Our target was an archaeal PRC-barrel domain protein.

Target sequence: MAKVFAKNLSSKQVMTTDGTELGTLYNITMDLDTSELVDLMIKPDMNVDTSDFQKDDQYILLPFESVRAIKDYIVVDKKIAKGMQSAE

Starting minibinder sequence: SKSDKEFQREVINLLKQIGAAEVAGESTSRLRIQLQSIADQYVAALRRRGAGGRILLTIKLDQDILIALPNQ

This is the structural model for those sequences.
């Protein structure tokens, strides 16, 4: 399993696999019961339609499992990101 | 009693130590036991204050914490 330091993800842009830019990575969350990473917290770009995503205040939450590539952008699977795996 | 900020700092520091040990090729077993112990104490404190469901810690991206990525 590939590993990267959190500081190397700072301020990366996030996009879906179909090329839709969502916003900027703000933070990552860890489940304290399991010590596992669970969500990306994304600050959405202005005018991004956030209606299909889970939200926390001004941030959208994408399941960590939705990540498909981390290069210049963090690329997430659109289906997983939109709640097939993160309903509620 | 220990504050939320103190618990969070201790968890973060242990995560940093685990990342450093992994890079150095050293065992992380003792550090992971310590991490779970601190996390359990924090969860218990939050549950006493009425927290339910999944309890999440926010990790700031300016930290030297090693993150395991899904395969691309």
């Amino acid at each position: 399993m590939a590993k990267v330091f959190a500081k190397n993800l700072s301020s990366k842009q996030v996009m879906t696999t179909d090329g839709t830019e969502l916003g900027t990575l703000y933070n990552i969350t860890m489940d304290l019961d399991t010590s596992e990473l669970v969500d990306l917290m994304i600050k959405p770009d202005m005018n991004v339609d956030t209606s299909d995503f889970q939200k926390d205040d001004q941030y959208i939450l994408l399941p960590f499992e939705s990540v498909r590539a981390i290069k210049d952008y963090i690329v997430v699977d659109k289906k997983i990101a939109k709640g097939m795996q993160s309903a509620e | 009693s220990k504050s939320d900020k103190e618990f969070q700092r201790e968890v973060i520091n242990l995560l940093k130590q685990i990342g450093a040990a992994e890079v150095a090729g050293e065992s992380t077993s003792r550090l992971r036991i310590q991490l779970q112990s601190i996390a359990d104490q924090y969860v218990a404190a939050l549950r006493r204050r009425g927290a339910g469901g999944r309890i999440l810690l926010t990790i700031k991206l300016d930290q030297d914490i090693l993150i395991a990525l899904p395969n691309q």

All structures and binding outcomes here were computed, not measured.

## Mutant 1

We began with Leu61Ile/Ile67Tyr, which seemed, by prediction, to bind less strongly than the starting design, our first reference. In a binder loop, Leu61 had touched the target's Ser10 and Leu25 through Ile28. Isoleucine reached only Leu9, Ser10 and Ile28, and lost a backbone hydrogen bond to target Lys7. On the binder's second strand, Tyr67 lost isoleucine's hold on target Ala6, Leu37 and Phe64, perhaps through sheer bulk, and the binder shifted.

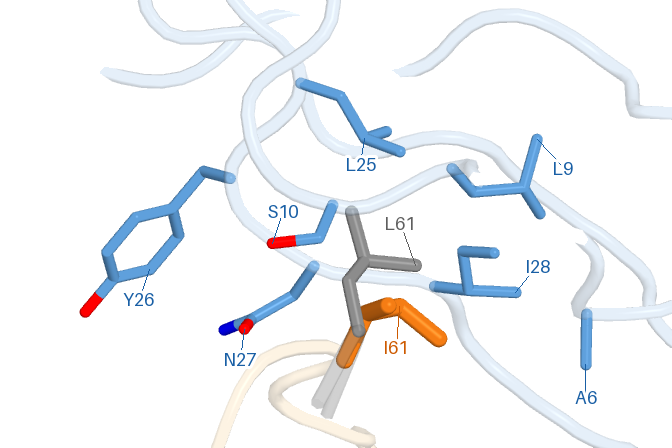
Leu61Ile near target Leu9, Ser10 and Ile28, with the old side chain gray, the new one orange and target residues blue. Here and below, any dashes link polar atoms that lie close in one sampled model; the text goes by what most predictions agree on, which may be fewer bonds.

## Mutant 2

Leu56Phe/Leu69Thr was predicted to be neutral for binding, so the reference stayed. On the binder's first strand, Phe56 traded target Thr29 for Val38. On the second, Thr69 traded target Val4 for Phe64 and added a hydrogen bond to Ala2's backbone. Gains and losses may simply have balanced.

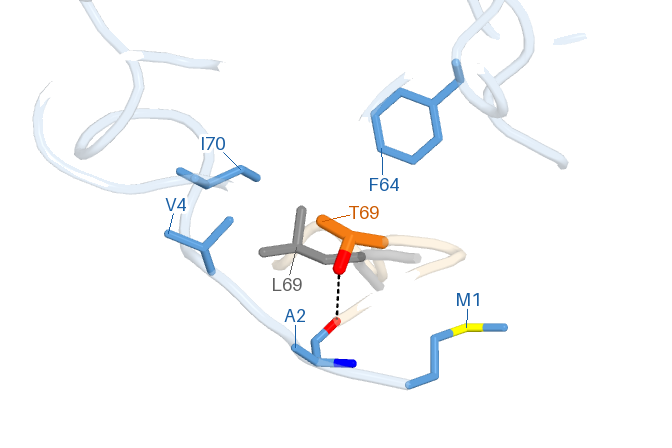
Leu69Thr with target Ala2, Val4, Phe64 and Ile70.

## Mutant 3

With Thr58Val/Leu69Tyr, predicted binding probably improved, and this became the reference. Binder Val58 rested against target Asn27, just as threonine had. Tyr69 kept leucine's contacts with target Ala2, Val4 and Ile70 and extended to Lys3, Phe64, Val67 and Ala69. The binder's tail also engaged, Asn71 touching target Ala2 and Gln72 making a backbone hydrogen bond with target Arg68. A broad aromatic ring plausibly suited this largely hydrophobic patch, though Val58 may have contributed.

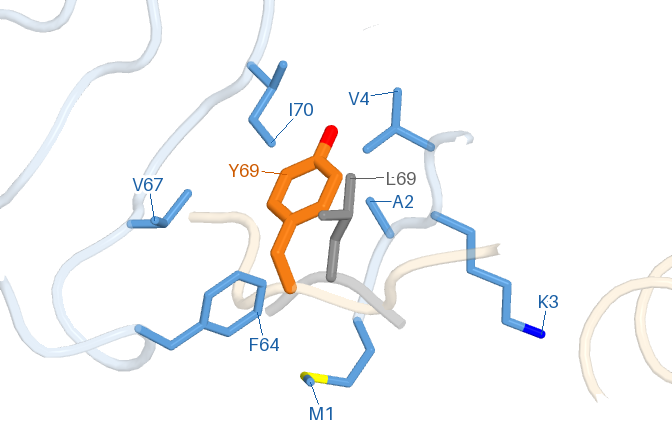
Leu69Tyr among target Ala2, Val4, Phe64, Val67 and Ile70.

## Mutant 4

In the model, Asn13Ser/Ile55Tyr appeared to bind far less strongly than the reference. Asn13, in the binder's first helix, had made no stable target contact, whereas loop residue Ile55 had held target Leu32 through packing and a backbone hydrogen bond. That made tyrosine the likelier culprit, but the mutant could not be placed reliably enough to tell.

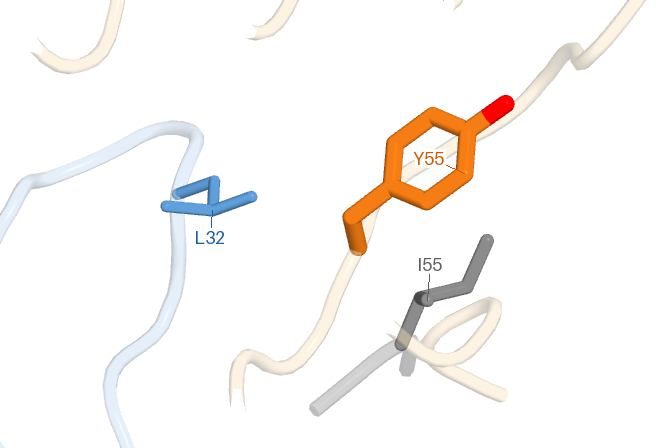
Ile55Tyr beside target Leu32.

## Mutant 5

Ile59Leu/Ile67Trp was predicted to be highly detrimental to binding. On the binder's first strand, Leu59 preserved the contacts with target Ile28 and Met30. Trp67, however, lost both the backbone bond to target Val4 and the packing against Ala6, Leu37 and Phe64. Recall that tyrosine had also lost contact here: this site apparently had little room for a large ring.

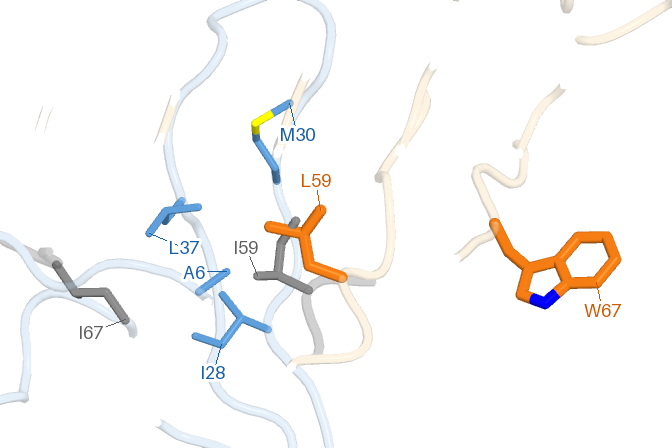
Ile59Leu/Ile67Trp near target Ala6, Ile28, Met30 and Leu37, with the old binder overlaid on the new pose.

## Mutant 6

For Leu56Phe/Asp64Leu, computed binding probably deteriorated sharply. Asp64, in a binder loop, had formed a salt bridge with target Lys7, but leucine found no lasting partner. Binder Phe56 exchanged target Val38 for Met30, and the whole binder moved. Since Phe56 had been tolerated in mutant 2, suspicion fell on leucine's fit in this loop.

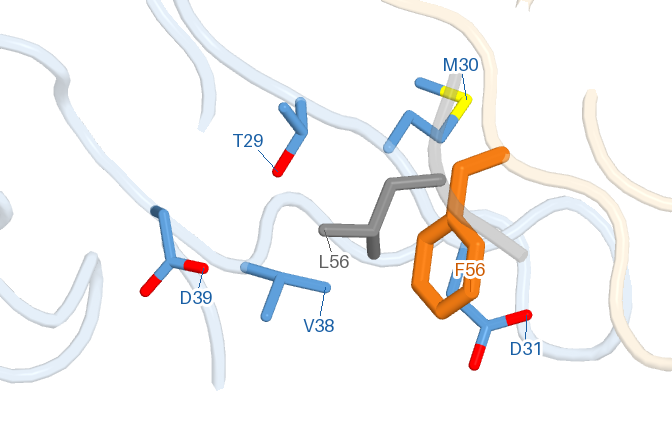
Leu56Phe with target Thr29, Met30, Asp31 and Val38.

## Mutant 7

Glu22Ile/Ile67Val seemed a far weaker binder than the reference in the prediction. No trustworthy arrangement emerged, so we had only the old contacts to go on. Binder Glu22, in the first helix, had merely grazed target Lys3, while Ile67 had nestled against Ala6, Leu37 and Phe64. Valine may have underfilled that site, although losing glutamate's charge could also have mattered.

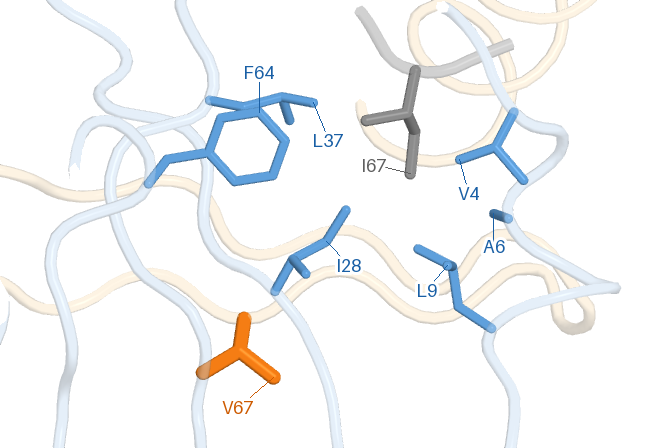
Ile67Val, overlaid on the earlier pose, near target Ala6, Leu37 and Phe64.

## Mutant 8

Applied to this binder, Gln36Arg/Tyr69Leu was predicted to be neutral, and it was not kept. In the binder's second helix, Gln36 had only brushed the target. Arginine made hydrogen bonds to target Ser35 and the backbones of Leu32 and Asp33. Meanwhile, returning to Leu69 gave up much of tyrosine's packing and the tail contacts of Asn71 and Gln72. A gain at one end may have paid for a loss at the other.

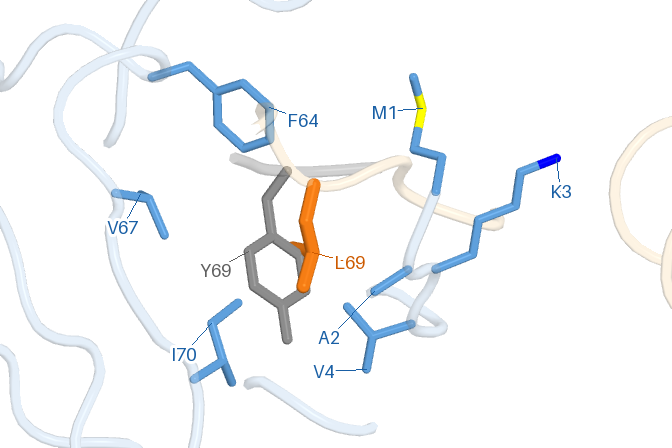
Tyr69Leu with target Ala2, Val4, Phe64 and Ile70.

## Mutant 9

With Ile59Leu/Tyr69Gln, modelled binding probably weakened. Binder Leu59 again kept isoleucine's contacts. Gln69 held its backbone bond to target Ala2 but packed against only Ala2 and Ile70, and the same tail contacts disappeared. A flexible, polar side chain seemed a poor substitute for the ring, though Leu59 could have shared the blame.

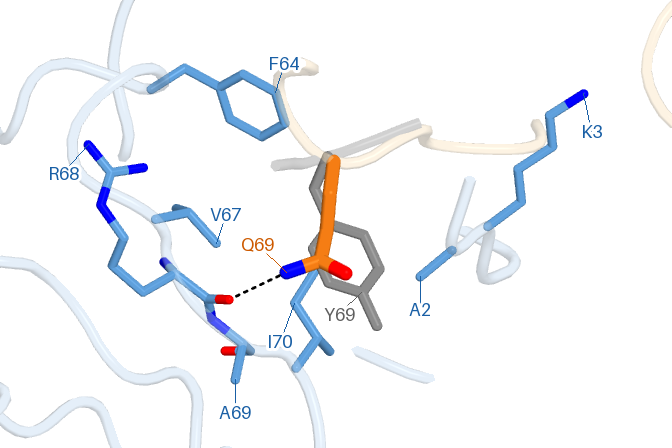
Tyr69Gln near target Ala2, Phe64, Arg68 and Ile70.

## Mutant 10

Ile55Ser/Tyr69Thr appeared, by computation, to bind much less strongly than the reference. Binder Thr69 lost tyrosine's reach to target Lys3, Phe64 and Val67, and binder Asn71 and Gln72 let go again. Ser55 still touched target Leu32, so the contacts did not fully explain so large a drop. Serine may have offered that leucine too little hydrophobic surface.

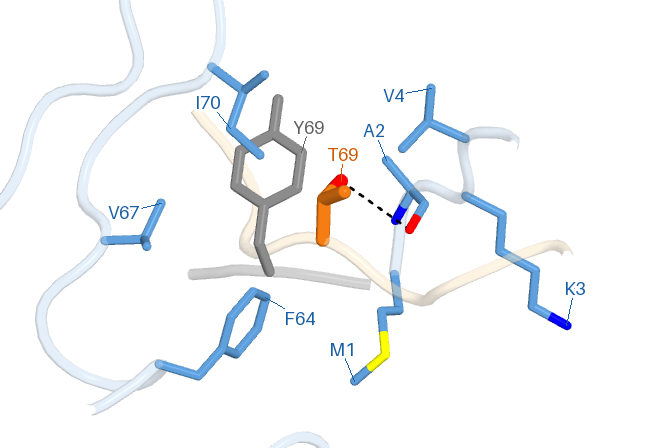
Tyr69Thr with target Ala2, Val4, Val67 and Ile70.

## Mutant 11

Gln36Tyr/Leu61Phe was predicted to harm binding. Binder Tyr36 only skimmed target Ser35, while Phe61 kept all of leucine's partners and added target Ala6. Notice that the contacts did not explain the result. The ring may have fitted awkwardly, since touching more residues need not mean packing well.

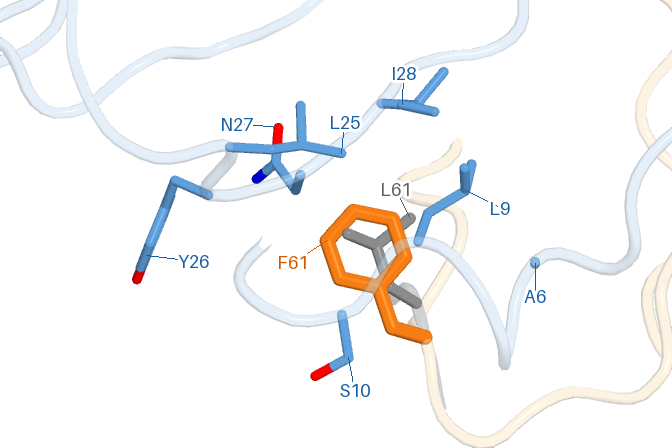
Leu61Phe among target Ala6, Leu9, Leu25 and Ile28.

## Mutant 12

For Leu61Gly/Ile67Met, predicted binding probably fell steeply. The model could not settle on a placement. Glycine removed the binder side chain that had lain against target Leu9, Ser10 and Leu25 through Ile28, and methionine replaced the branched shape that had met Ala6, Leu37 and Phe64. Disturbing both hydrophobic anchors was presumably too much.

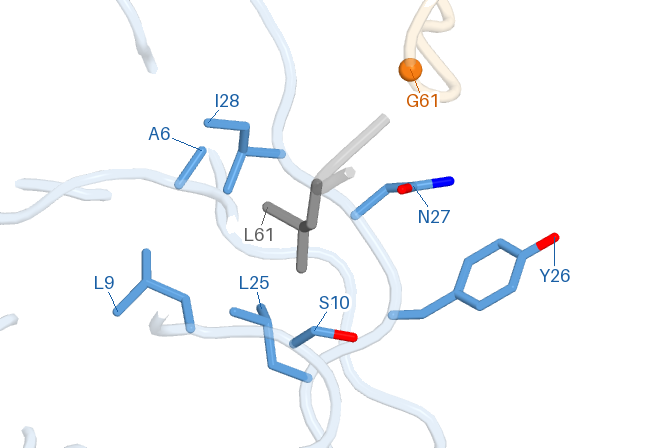
Leu61Gly, overlaid on the earlier pose, near target Leu9, Leu25 and Ile28.

## Mutant 13

Leu57Trp/Ile59Gln looked far weaker than the reference in computed binding. These first-strand binder residues had paired with the backbones of target Met30 and Ile28, their side chains meeting Leu32 and Met30. The mutant's position was too uncertain to read contacts from, but tryptophan's bulk or glutamine's polarity could have upset this hydrophobic seam.

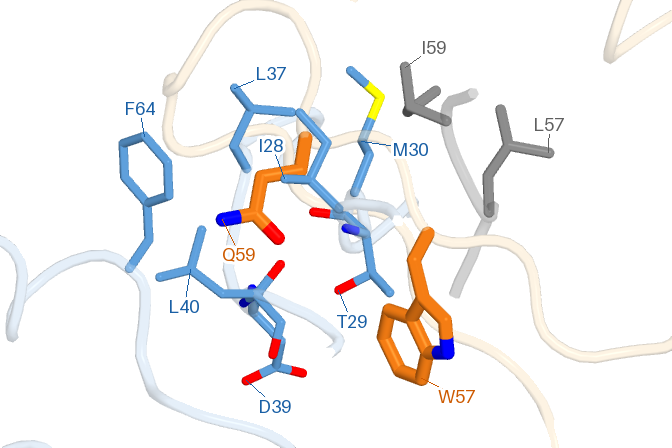
Leu57Trp/Ile59Gln, overlaid on the earlier pose, near target Ile28, Met30 and Leu37.

## Mutant 14

Leu57Phe/Asp64Pro was predicted to benefit binding, and it became the reference. Binder Phe57 kept the backbone bond to target Met30 and the contact with Leu32, and now packed against Met30 too. Methionine often makes a good partner for an aromatic ring. Pro64 still touched target Lys7 and may have stiffened the binder's loop. Whichever mutation helped, the salt bridge lost in mutant 6 was dispensable here.

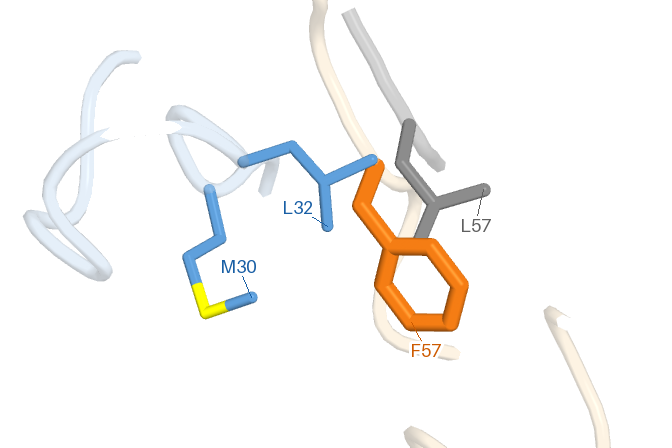
Leu57Phe with target Met30 and Leu32.

## Mutant 15

With Gln36Arg/Ala39Met, modelled binding probably improved, and both second-helix mutations entered the reference. Binder Gln36 had by now bonded to the backbone of target Asp33. Arginine, longer and richer in hydrogen-bond donors, added Leu32's backbone and Ser35, as in mutant 8. Met39 kept alanine's contact with target Leu32 and reached Met30, which binder Leu15 no longer touched. Either longer side chain could have supplied the gain.

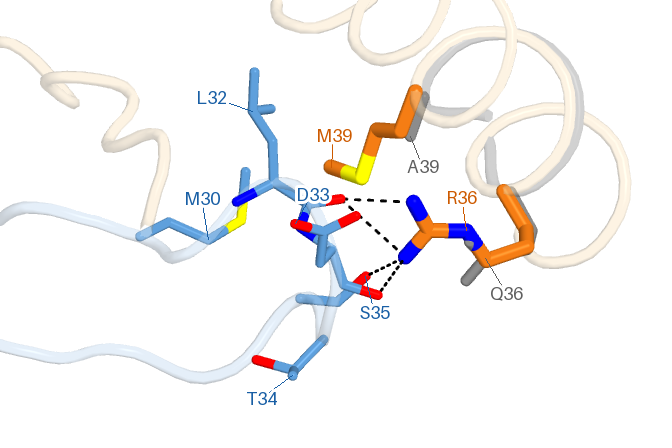
Gln36Arg/Ala39Met beside target Met30, Leu32, Asp33 and Ser35.

## Mutant 16

Gly19Ser/Ile55Leu seemed, in the prediction, to bind about as strongly as the reference, which stayed. In the binder's first helix, Ser19 hardly met target Phe5, just like glycine. Leu55 preserved the backbone bond and packing with target Leu32, suggesting that a similarly sized aliphatic residue sufficed there.

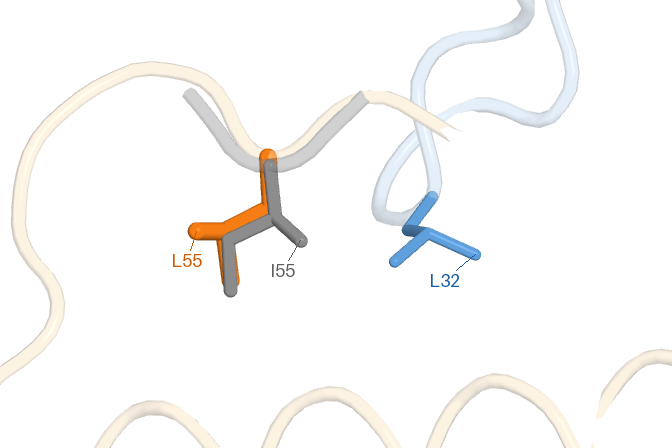
Ile55Leu beside target Leu32.

## What the predictions favored

The best design overall was mutant 15, predicted to bind far better than the start, with a confidently modelled interface. It carried Gln36Arg/Ala39Met/Leu57Phe/Thr58Val/Asp64Pro/Leu69Tyr.

Final sequence: SKSDKEFQREVINLLKQIGAAEVAGESTSRLRIQLRSIMDQYVAALRRRGAGGRILFVIKLDQPILIAYPNQ

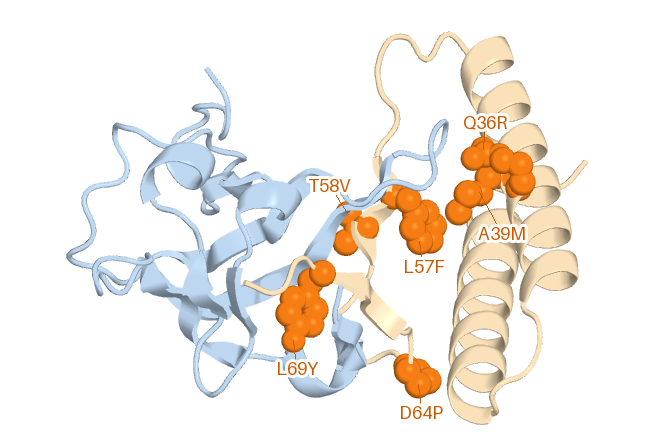
The final complex, with the target pale blue, the binder pale orange and the mutated side chains as orange spheres.

So what did this target want? The predictions favored two binder strands pairing with its backbone: positions 57 and 59 with target Met30 and Ile28, and positions 67 and 69 with target Val4 and Ala2. Along that framework, they favored closely fitting hydrophobic binder residues, namely isoleucine or leucine at 55, phenylalanine at 57, isoleucine at 59 and 67, leucine at 61 and a broad tyrosine at 69. Around target Met30 through Ser35, they favored the binder's hydrogen-bonding Arg36 together with Met39, and beside target Lys7 they accommodated a loop proline at 64.

As for what to avoid, remember that the mutations came in pairs, so individual blame was an inference. The predictions went against binders with large rings at 67, and even valine or methionine there. They also disfavored those carrying any tested replacement for Leu61, serine or tyrosine at 55, leucine at 64, or Trp57 with Gln59. Hydrophobicity alone was apparently not enough: each site called for its own size and shape.